# An antibody Fv against a HEAT repeat protein

The target was a HEAT repeat domain-containing protein from Euryarchaeota.

Target sequence: MNGMLEESTGGNEQERWKAVSEMRRLGPQAVDYLIINLWDHDKMVRMAAVDALGSIGDPRAYEHLVSLIEDPDHDIRFACVNALGNLGDERATGPLKKACRDKNGYVRTIAAEILEKMLSAKKDSS

Starting Fv, numbered sequentially along each chain: VH: EVQLLESGGRLVQPGGSLTLSCAASGFTFSSYVMSWLRQAPGKGLEWVSGIARSSSITYYAASVKGRFTISRDNSKNTLYLQMNSLTADDTAVYYCAKERDYYFYSGSFSYWGQGTLVTVSS VL: DIQMTQSPSTLSASVGDRVNITCRASQSIEDLLAWYQQKPGKAPKFLMYKASNRATGVPSRFSGSGSGTEFTLTISSLQPDDFATYYCQHGDLDSPTFGQGTKVEIK

Modelled complex:
Amino acid sequence: MNGMLEESTGGNEQERWKAVSEMRRLGPQAVDYLIINLWDHDKMVRMAAVDALGSIGDPRAYEHLVSLIEDPDHDIRFACVNALGNLGDERATGPLKKACRDKNGYVRTIAAEILEKMLSAKKDSS
Amino acid sequence: EVQLLESGGRLVQPGGSLTLSCAASGFTFSSYVMSWLRQAPGKGLEWVSGIARSSSITYYAASVKGRFTISRDNSKNTLYLQMNSLTADDTAVYYCAKERDYYFYSGSFSYWGQGTLVTVSS
Amino acid sequence: DIQMTQSPSTLSASVGDRVNITCRASQSIEDLLAWYQQKPGKAPKFLMYKASNRATGVPSRFSGSGSGTEFTLTISSLQPDDFATYYCQHGDLDSPTFGQGTKVEIK
């Protein structure tokens, strides 16, 4: 989705997620702001923040992303699991195993794919 | 443009085996979950099997588990269904389908092939 | 498995009519509901996803609503091209299930 900061200037919540998504270009400097947006009432803003944090890869995001594995919304849980995979933090092994038992089949599948990659990478490095 | 082309459907005897193929083009095949579905003559749609982007993560309907094997060759953009121990209940048009992938999964089959007919009859 | 029940099984309508097709899930499926249109001898055509989103190229006379266990597909003004069978589908990777179909026929 092609989000532009100019499109968010009207205060329209439908366009704020685009501005949040583009903040990934600022790198670690955007992390604290993106963490705040994990609590936005708009699901699209929350998902954009999760994706951006995963893309940046800053470890400050880890604890906040882990907390979202239990979010009531399956789209948020899916985005969270994907973002944890992008972070690559080994501490996510336990949380990802929990996501493999998620009631949603797509959450279970992405978690399994990420764990498979993490275990393969660990085996190759040993 | 997305294209899915099934092949391999034919008449087989009960207890027989058959492999279906689906040639995919117009999208990055390796990035999508793929599925087989079927429709018995005059009946509704039934999901048969699915395969994640990782070729090792596969799913099956209870009616086919243990008898059918889904696989994919991402280098050839091809999806497969190996069907063993066929019975008359497996008679159907078999469809290859691509799942929609967006910012997040929606669980829908966005593109379908035209189908290939499998007939299981003595 | 989650059972999907459509009503009605057959619906007779005229061009210009407003048509409602209902799909009920045996337990909550949140918004993970898709709709398909199928004409005889053809593959299903993707129509709606996540209950209310139209697939690319689907006319605006098609709309979907609902969440949880009850969903509705509405055709606001039926056109000749809309006479077909419609299926709802629970969108799950490892256990997707379809309704039995609703045939929309010329009155």

All structures and binding outcomes here were computed; none was measured.

## 1. Heavy Tyr105Phe and light Leu93Val

Given heavy Tyr105Phe and light Leu93Val, binding was expected to improve. The starting Fv had no reliable predicted pose. In the variant, heavy Phe105 lay against target His74, Phe78, Asn104 and Tyr106, and light Val93 against target Gly105 and Tyr106. A nonpolar ring plausibly suited this aromatic patch, although neither substitution was tested alone. This variant became the parent.

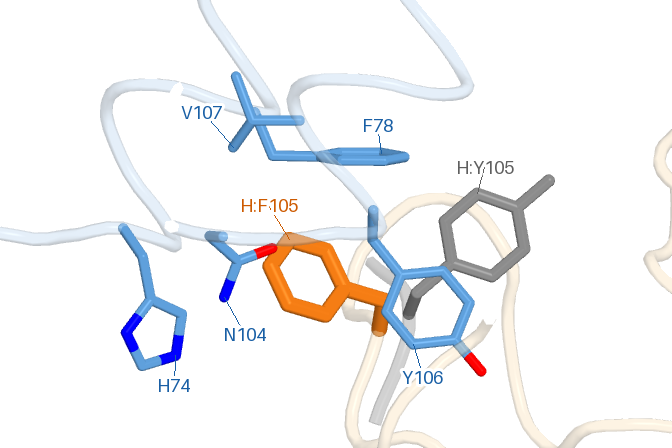
Heavy Tyr105Phe, with the old side chain gray, the new one orange, and target residues including His74, Phe78 and Tyr106 blue. Only one of the repeated predictions is pictured each time, with dashes for its possible hydrogen bonds; a bond that most other predictions lack is treated as absent in the text.

## 2. Heavy Tyr103Met/Gly107Leu and light Lys50Val

Heavy Tyr103Met/Gly107Leu with light Lys50Val sharply reduced predicted affinity, and no dependable pose remained. In the parent, heavy Tyr103 rested on target Phe78 and Asn82, heavy Gly107 grazed target Tyr106, and light Lys50 formed a salt bridge with target Asp75. Lost packing, added bulk or the missing charge could each have contributed. The parent was retained.

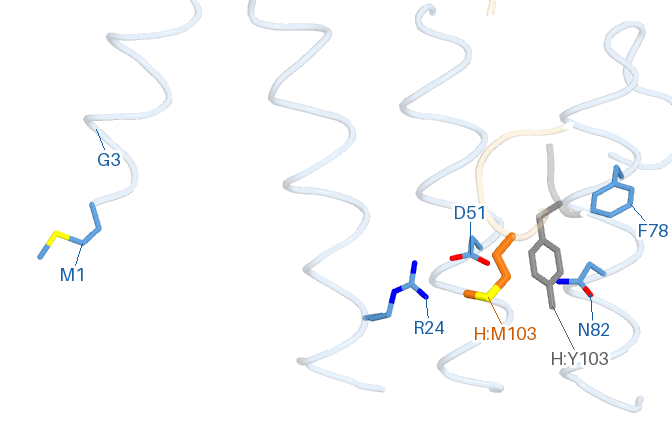
Heavy Tyr103Met with target Arg24, Asp51, Phe78 and Asn82.

## 3. Heavy Asp101Leu/Tyr103Arg and light Ser95Gln

The computed effect of heavy Asp101Leu/Tyr103Arg with light Ser95Gln was favorable. Heavy Asp101 had pressed against the like-charged target Glu7, whereas leucine only brushed target Asn2 and Met4, perhaps relieving repulsion. Heavy Arg103 exchanged the tyrosine's packing for marginal contact with target Met4 and Met47. Light residue 95 made no lasting contact in either form, but light Asp92 gained a backbone hydrogen bond to target Tyr106. All three substitutions were carried forward.

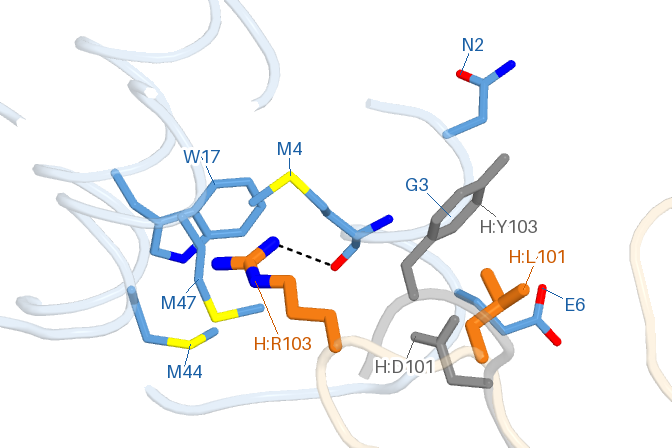
Heavy Asp101Leu/Tyr103Arg with target Asn2, Met4 and Met47, the old binder superimposed on the new pose.

## 4. Heavy Arg103Leu

With heavy Arg103Leu included, the binder was predicted to fall far short of the parent, which was kept. Arginine had only skimmed target Met4 and Met47, while leucine packed against target Asp51. A hydrocarbon cannot compensate a carboxylate for the water it displaces, so this site may have preferred a positive side chain.

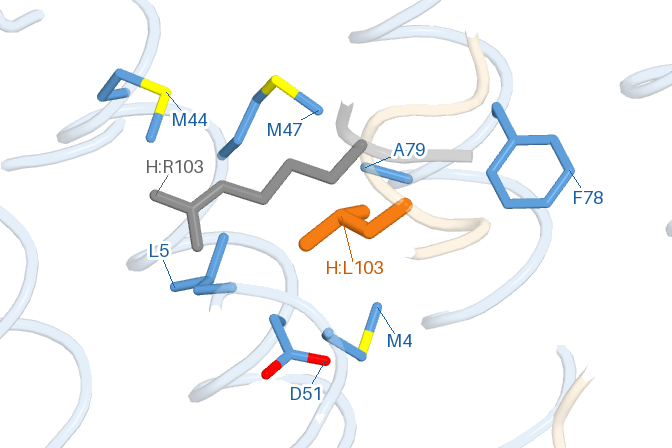
Heavy Arg103Leu with target Met4, Met47 and Asp51.

## 5. Heavy Ser54Asn/Ser56Tyr

Given heavy Ser54Asn/Ser56Tyr, greatly diminished binding was expected, and the variant could not be placed with confidence. Both CDR-H2 serines had hydrogen-bonded to target Glu116, and heavy Ser54 also met target Glu113 through packing and a backbone hydrogen bond. Small hydroxyl side chains probably fitted these acids more easily than larger ones. The serines stayed.

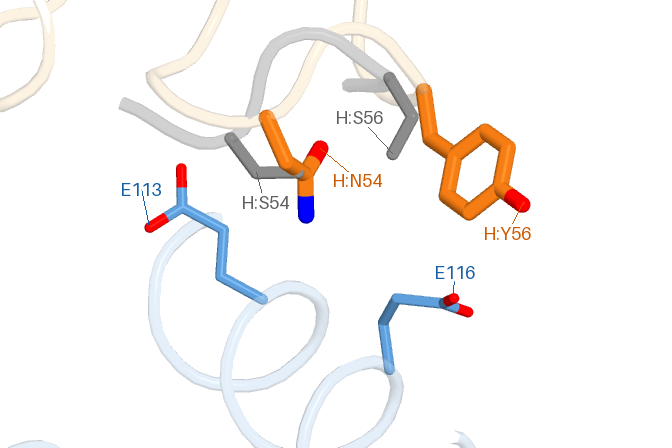
Heavy Ser54Asn/Ser56Tyr with target Glu113 and Glu116.

## 6. Light Leu32Tyr/Val93Ala

The light Leu32Tyr/Val93Ala substitutions lowered modelled affinity severely and left the pose uncertain. Light Leu32 had rested on target His74, while light Val93 covered target Gly105 and Tyr106, with a backbone hydrogen bond to the latter. Tyrosine may have crowded the histidine, or alanine may have left a gap. Neither was adopted.

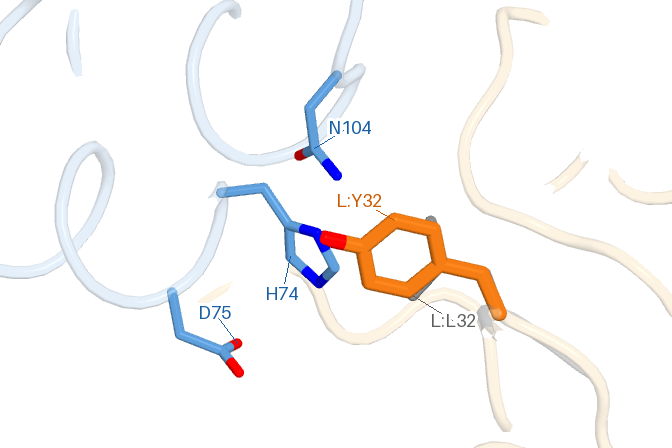
Light Leu32Tyr with target His74, Asp75 and Asn104, the variant superimposed on the parent's pose.

## 7. Heavy Arg53Lys

For heavy Arg53Lys, the predicted effect on binding was unfavorable. Lysine preserved the packing and backbone hydrogen bond with target Glu113 but lost the salt bridge to it. Because the charge was unchanged, the likely difference was the reach and geometry of arginine's guanidinium group, which pairs well with a carboxylate. Arginine was retained.

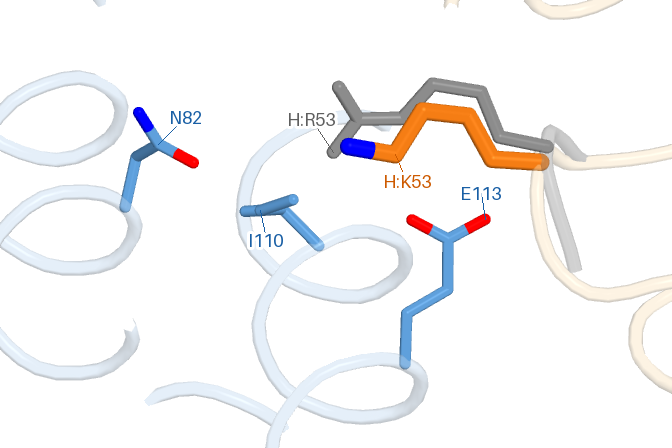
Heavy Arg53Lys with target Asn82, Ile110 and Glu113.

## 8. Heavy Ser56Pro/Phe104Leu and light Asp92Glu

Carrying heavy Ser56Pro/Phe104Leu and light Asp92Glu, the binder was predicted to underperform the parent badly, with no reliable pose. Proline removed the hydroxyl that had bonded to target Glu116, and leucine replaced a ring that had lain on target Met4 and Met44. Light Asp92 had made a backbone hydrogen bond to target Tyr106. The loss could not be assigned to any one substitution, and the parent stood.

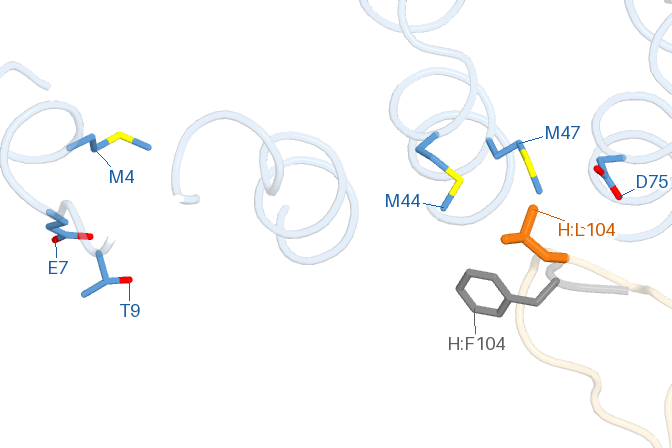
Heavy Phe104Leu with target Met4, Met44 and Met47.

## 9. Heavy Arg103Tyr and light Asp92Ser

Given heavy Arg103Tyr and light Asp92Ser, much weaker binding was expected, and no convincing complex emerged. Heavy Arg103 had lightly touched target Met4 and Met47, and light Asp92 had held target Tyr106 by a backbone hydrogen bond. Losing the positive charge may again have mattered, though serine could also have unsettled CDR-L3. The variant was set aside.

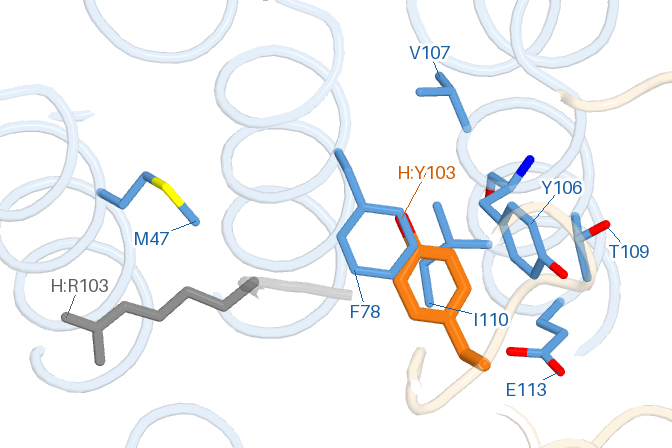
Heavy Arg103Tyr with target Met47, Phe78 and Tyr106, the variant superimposed on the parent's pose.

## 10. Heavy Arg103Lys/Phe105Tyr

The heavy Arg103Lys/Phe105Tyr substitutions were roughly neutral for predicted affinity. In a shifted pose, lysine grazed target Phe78 instead of the methionines. Heavy Tyr105 kept the contact with target Tyr106, added packing on target His74 and Phe78, and hydrogen-bonded to target Asn104. However, heavy Ser54 lost its packing on target Glu113, and light Asp92 its bond to target Tyr106. Gains and losses apparently cancelled, and the parent was kept.

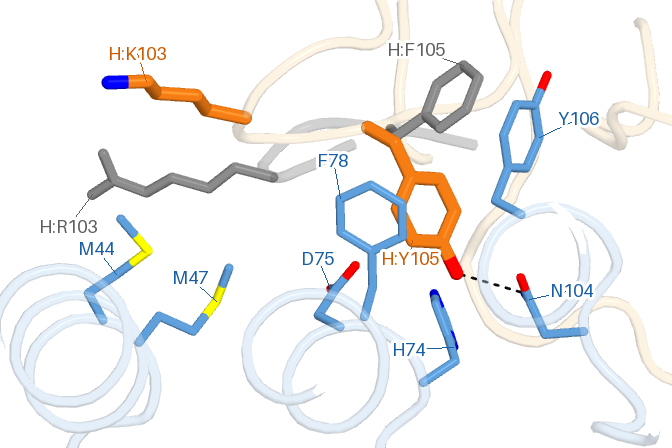
Heavy Arg103Lys/Phe105Tyr with target His74, Phe78, Asn104 and Tyr106.

## 11. Light Asp92Glu

The computed effect of light Asp92Glu alone was strongly favorable. Glutamate kept the backbone hydrogen bond to target Tyr106 and added a bond to the backbone of target Gly105, probably thanks to its extra methylene. The pose moved: heavy Leu101 now packed against target Thr109, and light Asp31 hydrogen-bonded to target His74. Heavy Phe104 left target Met44, and light Lys50 drew away from the like-charged target Lys43.

This variant became the parent. Its result suggested that the loss in variant 8 had involved the accompanying heavy substitutions.

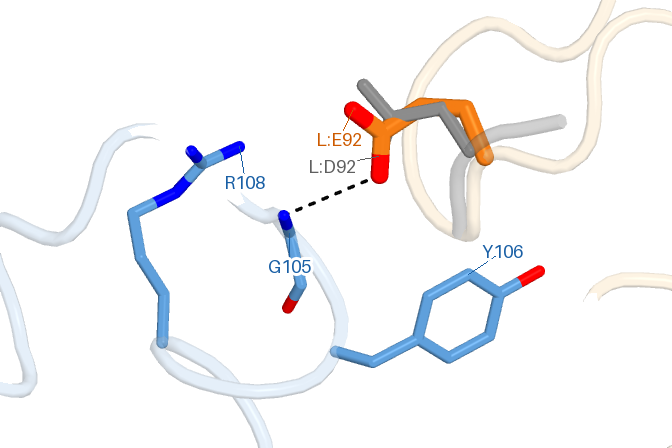
Light Asp92Glu with target Gly105, Tyr106 and Arg108.

## 12. Light Leu32Asn/Gly91Lys

With light Leu32Asn/Gly91Lys present, predicted binding fell far below the parent's. Asparagine replaced packing on target His74 with a hydrogen bond, and lysine, like glycine, scarcely reached target Tyr106. As the pose shifted, heavy Arg103 gained packing on target Asp51, but heavy Leu101 left target Thr109, heavy Phe105 left target His74 and Phe78, and light Lys50 again neared target Lys43. Lost packing and renewed repulsion probably outweighed the gains. Neither substitution was kept.

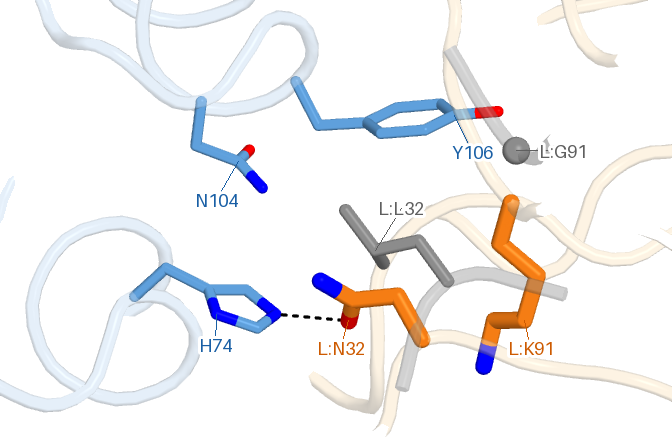
Light Leu32Asn/Gly91Lys with target His74, Asn104 and Tyr106.

## 13. Heavy Tyr102Trp/Arg103Leu

Given heavy Tyr102Trp/Arg103Leu, binding was expected to be much diminished. In this parent, heavy Arg103 formed a salt bridge with target Asp51, despite the nearby target Arg24, while heavy Tyr102 had no stable partner. Leucine settled on target Met4, Met44 and Met47, and tryptophan spread across target Met4, Met47, Asp51, Phe78 and Ala79.

The altered pose paired heavy Arg100 with target Glu7 and returned heavy Phe104 to target Met44, but parted heavy Leu101 from target Thr109 and light Asp31 from target His74. Extensive new packing seemingly could not repay these losses and the covering of target Asp51 without its arginine partner. The parent remained.

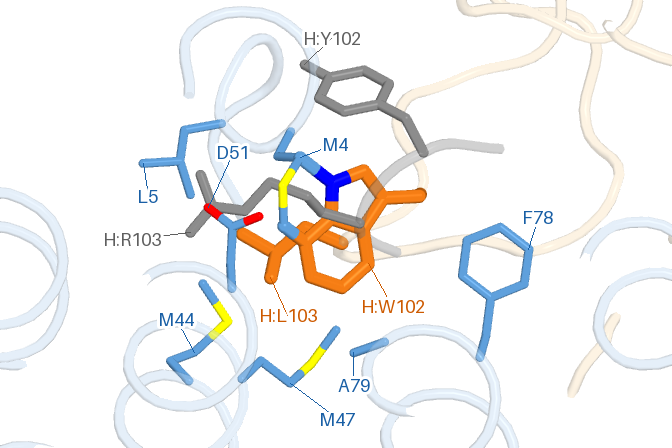
Heavy Tyr102Trp/Arg103Leu with target Met4, Met47, Asp51 and Phe78, the old binder superimposed on the new pose.

## 14. Heavy Ala52Leu/Phe104Ile

The heavy Ala52Leu/Phe104Ile substitutions greatly reduced predicted affinity and gave no trustworthy pose. Heavy Ala52 had sat against target Glu113, while heavy Phe104 had only brushed target Phe78. Leucine may have been too bulky beside the glutamate, or branched isoleucine may have reshaped CDR-H3. Both were discarded.

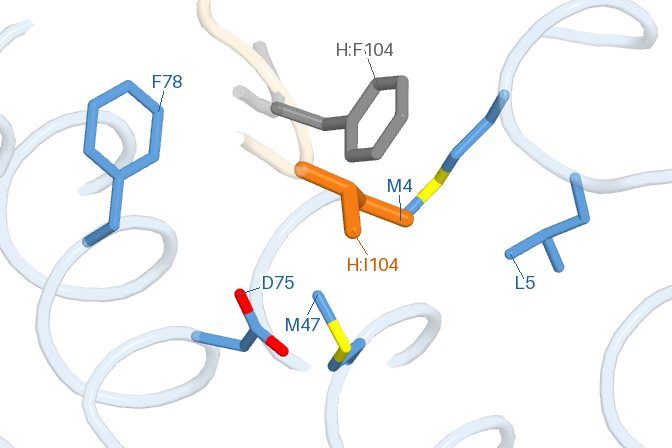
Heavy Phe104Ile with target Met47, Asp75 and Phe78.

## 15. Heavy Arg100Ala/Tyr102Trp and light Leu32Asn

For heavy Arg100Ala/Tyr102Trp with light Leu32Asn, the modelled effect was strongly unfavorable. Neither original heavy residue had a persistent target contact; alanine gained none and tryptophan merely grazed target Gly3, so their contacts explained little. Light Asn32 scarcely met target His74, where leucine had packed. In the displaced pose, that histidine also lost packing from light Glu30 and its bond to light Asp31, and heavy Leu101 left target Thr109. A looser hold on the histidine was a plausible cause. The parent was retained.

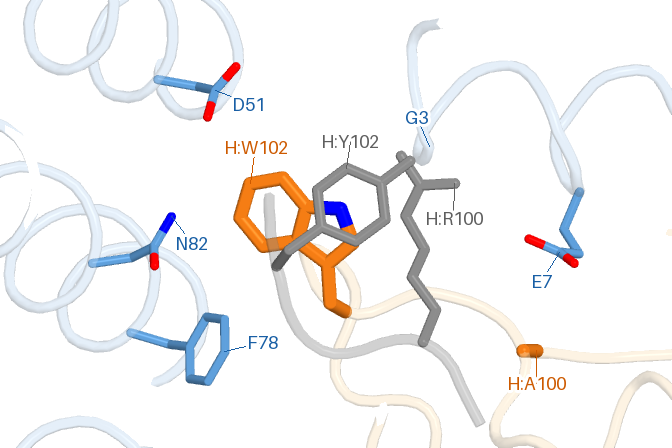
Heavy Arg100Ala/Tyr102Trp with target Gly3, Glu7 and Asp51, the old binder superimposed on the new pose.

## The resulting design

Variant 11 was best overall, with far better predicted binding than the start and a confidently modelled interface. It carried heavy Asp101Leu/Tyr103Arg/Tyr105Phe and light Asp92Glu/Leu93Val/Ser95Gln.

Final sequence: VH: EVQLLESGGRLVQPGGSLTLSCAASGFTFSSYVMSWLRQAPGKGLEWVSGIARSSSITYYAASVKGRFTISRDNSKNTLYLQMNSLTADDTAVYYCAKERLYRFFSGSFSYWGQGTLVTVSS VL: DIQMTQSPSTLSASVGDRVNITCRASQSIEDLLAWYQQKPGKAPKFLMYKASNRATGVPSRFSGSGSGTEFTLTISSLQPDDFATYYCQHGEVDQPTFGQGTKVEIK

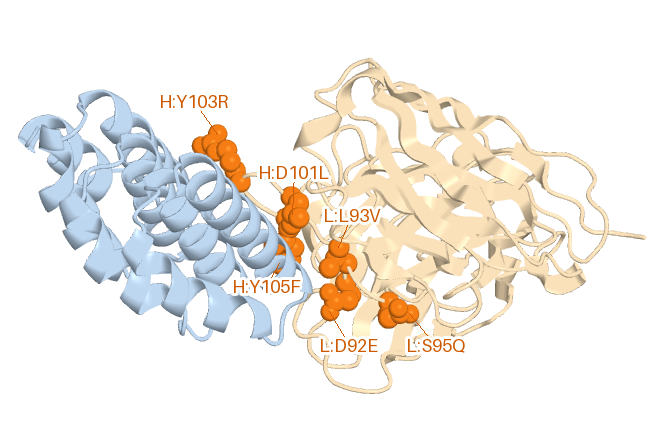
The final complex, with the target pale blue, the binder pale orange, and side chains differing from the start as orange spheres.

## What the predictions favored

The predictions favored nonpolar packing on target His74, Phe78 and Tyr106, supplied by leucine at heavy 101, an aromatic ring at heavy 105, leucine at light 32 and valine at light 93. Beside this patch, glutamate at light 92, reaching the backbone of target Gly105, was the only gain traced to a single substitution. Hydrogen bonds ringed the patch, from light Glu30 and Asp31 to target His74, heavy Glu99 to target Tyr106, and heavy Tyr59 to target Thr109.

The target's acids were best met by positive or small polar side chains. Single substitutions supported arginine over lysine at heavy 53, facing target Glu113, and arginine over leucine at heavy 103, facing target Asp51. Support for light Lys50 at target Asp75, heavy Ala52 at target Glu113, and heavy Ser54 and Ser56 at target Glu116 came only from combined changes.

The predictions argued against added bulk at those small CDR-H2 positions, nonpolar replacements for salt-bridge partners, and asparagine at light 32. They also disfavored extra hydrophobic contact on the target's methionines when it came at the cost of the salt bridge to target Asp51 and the established pose.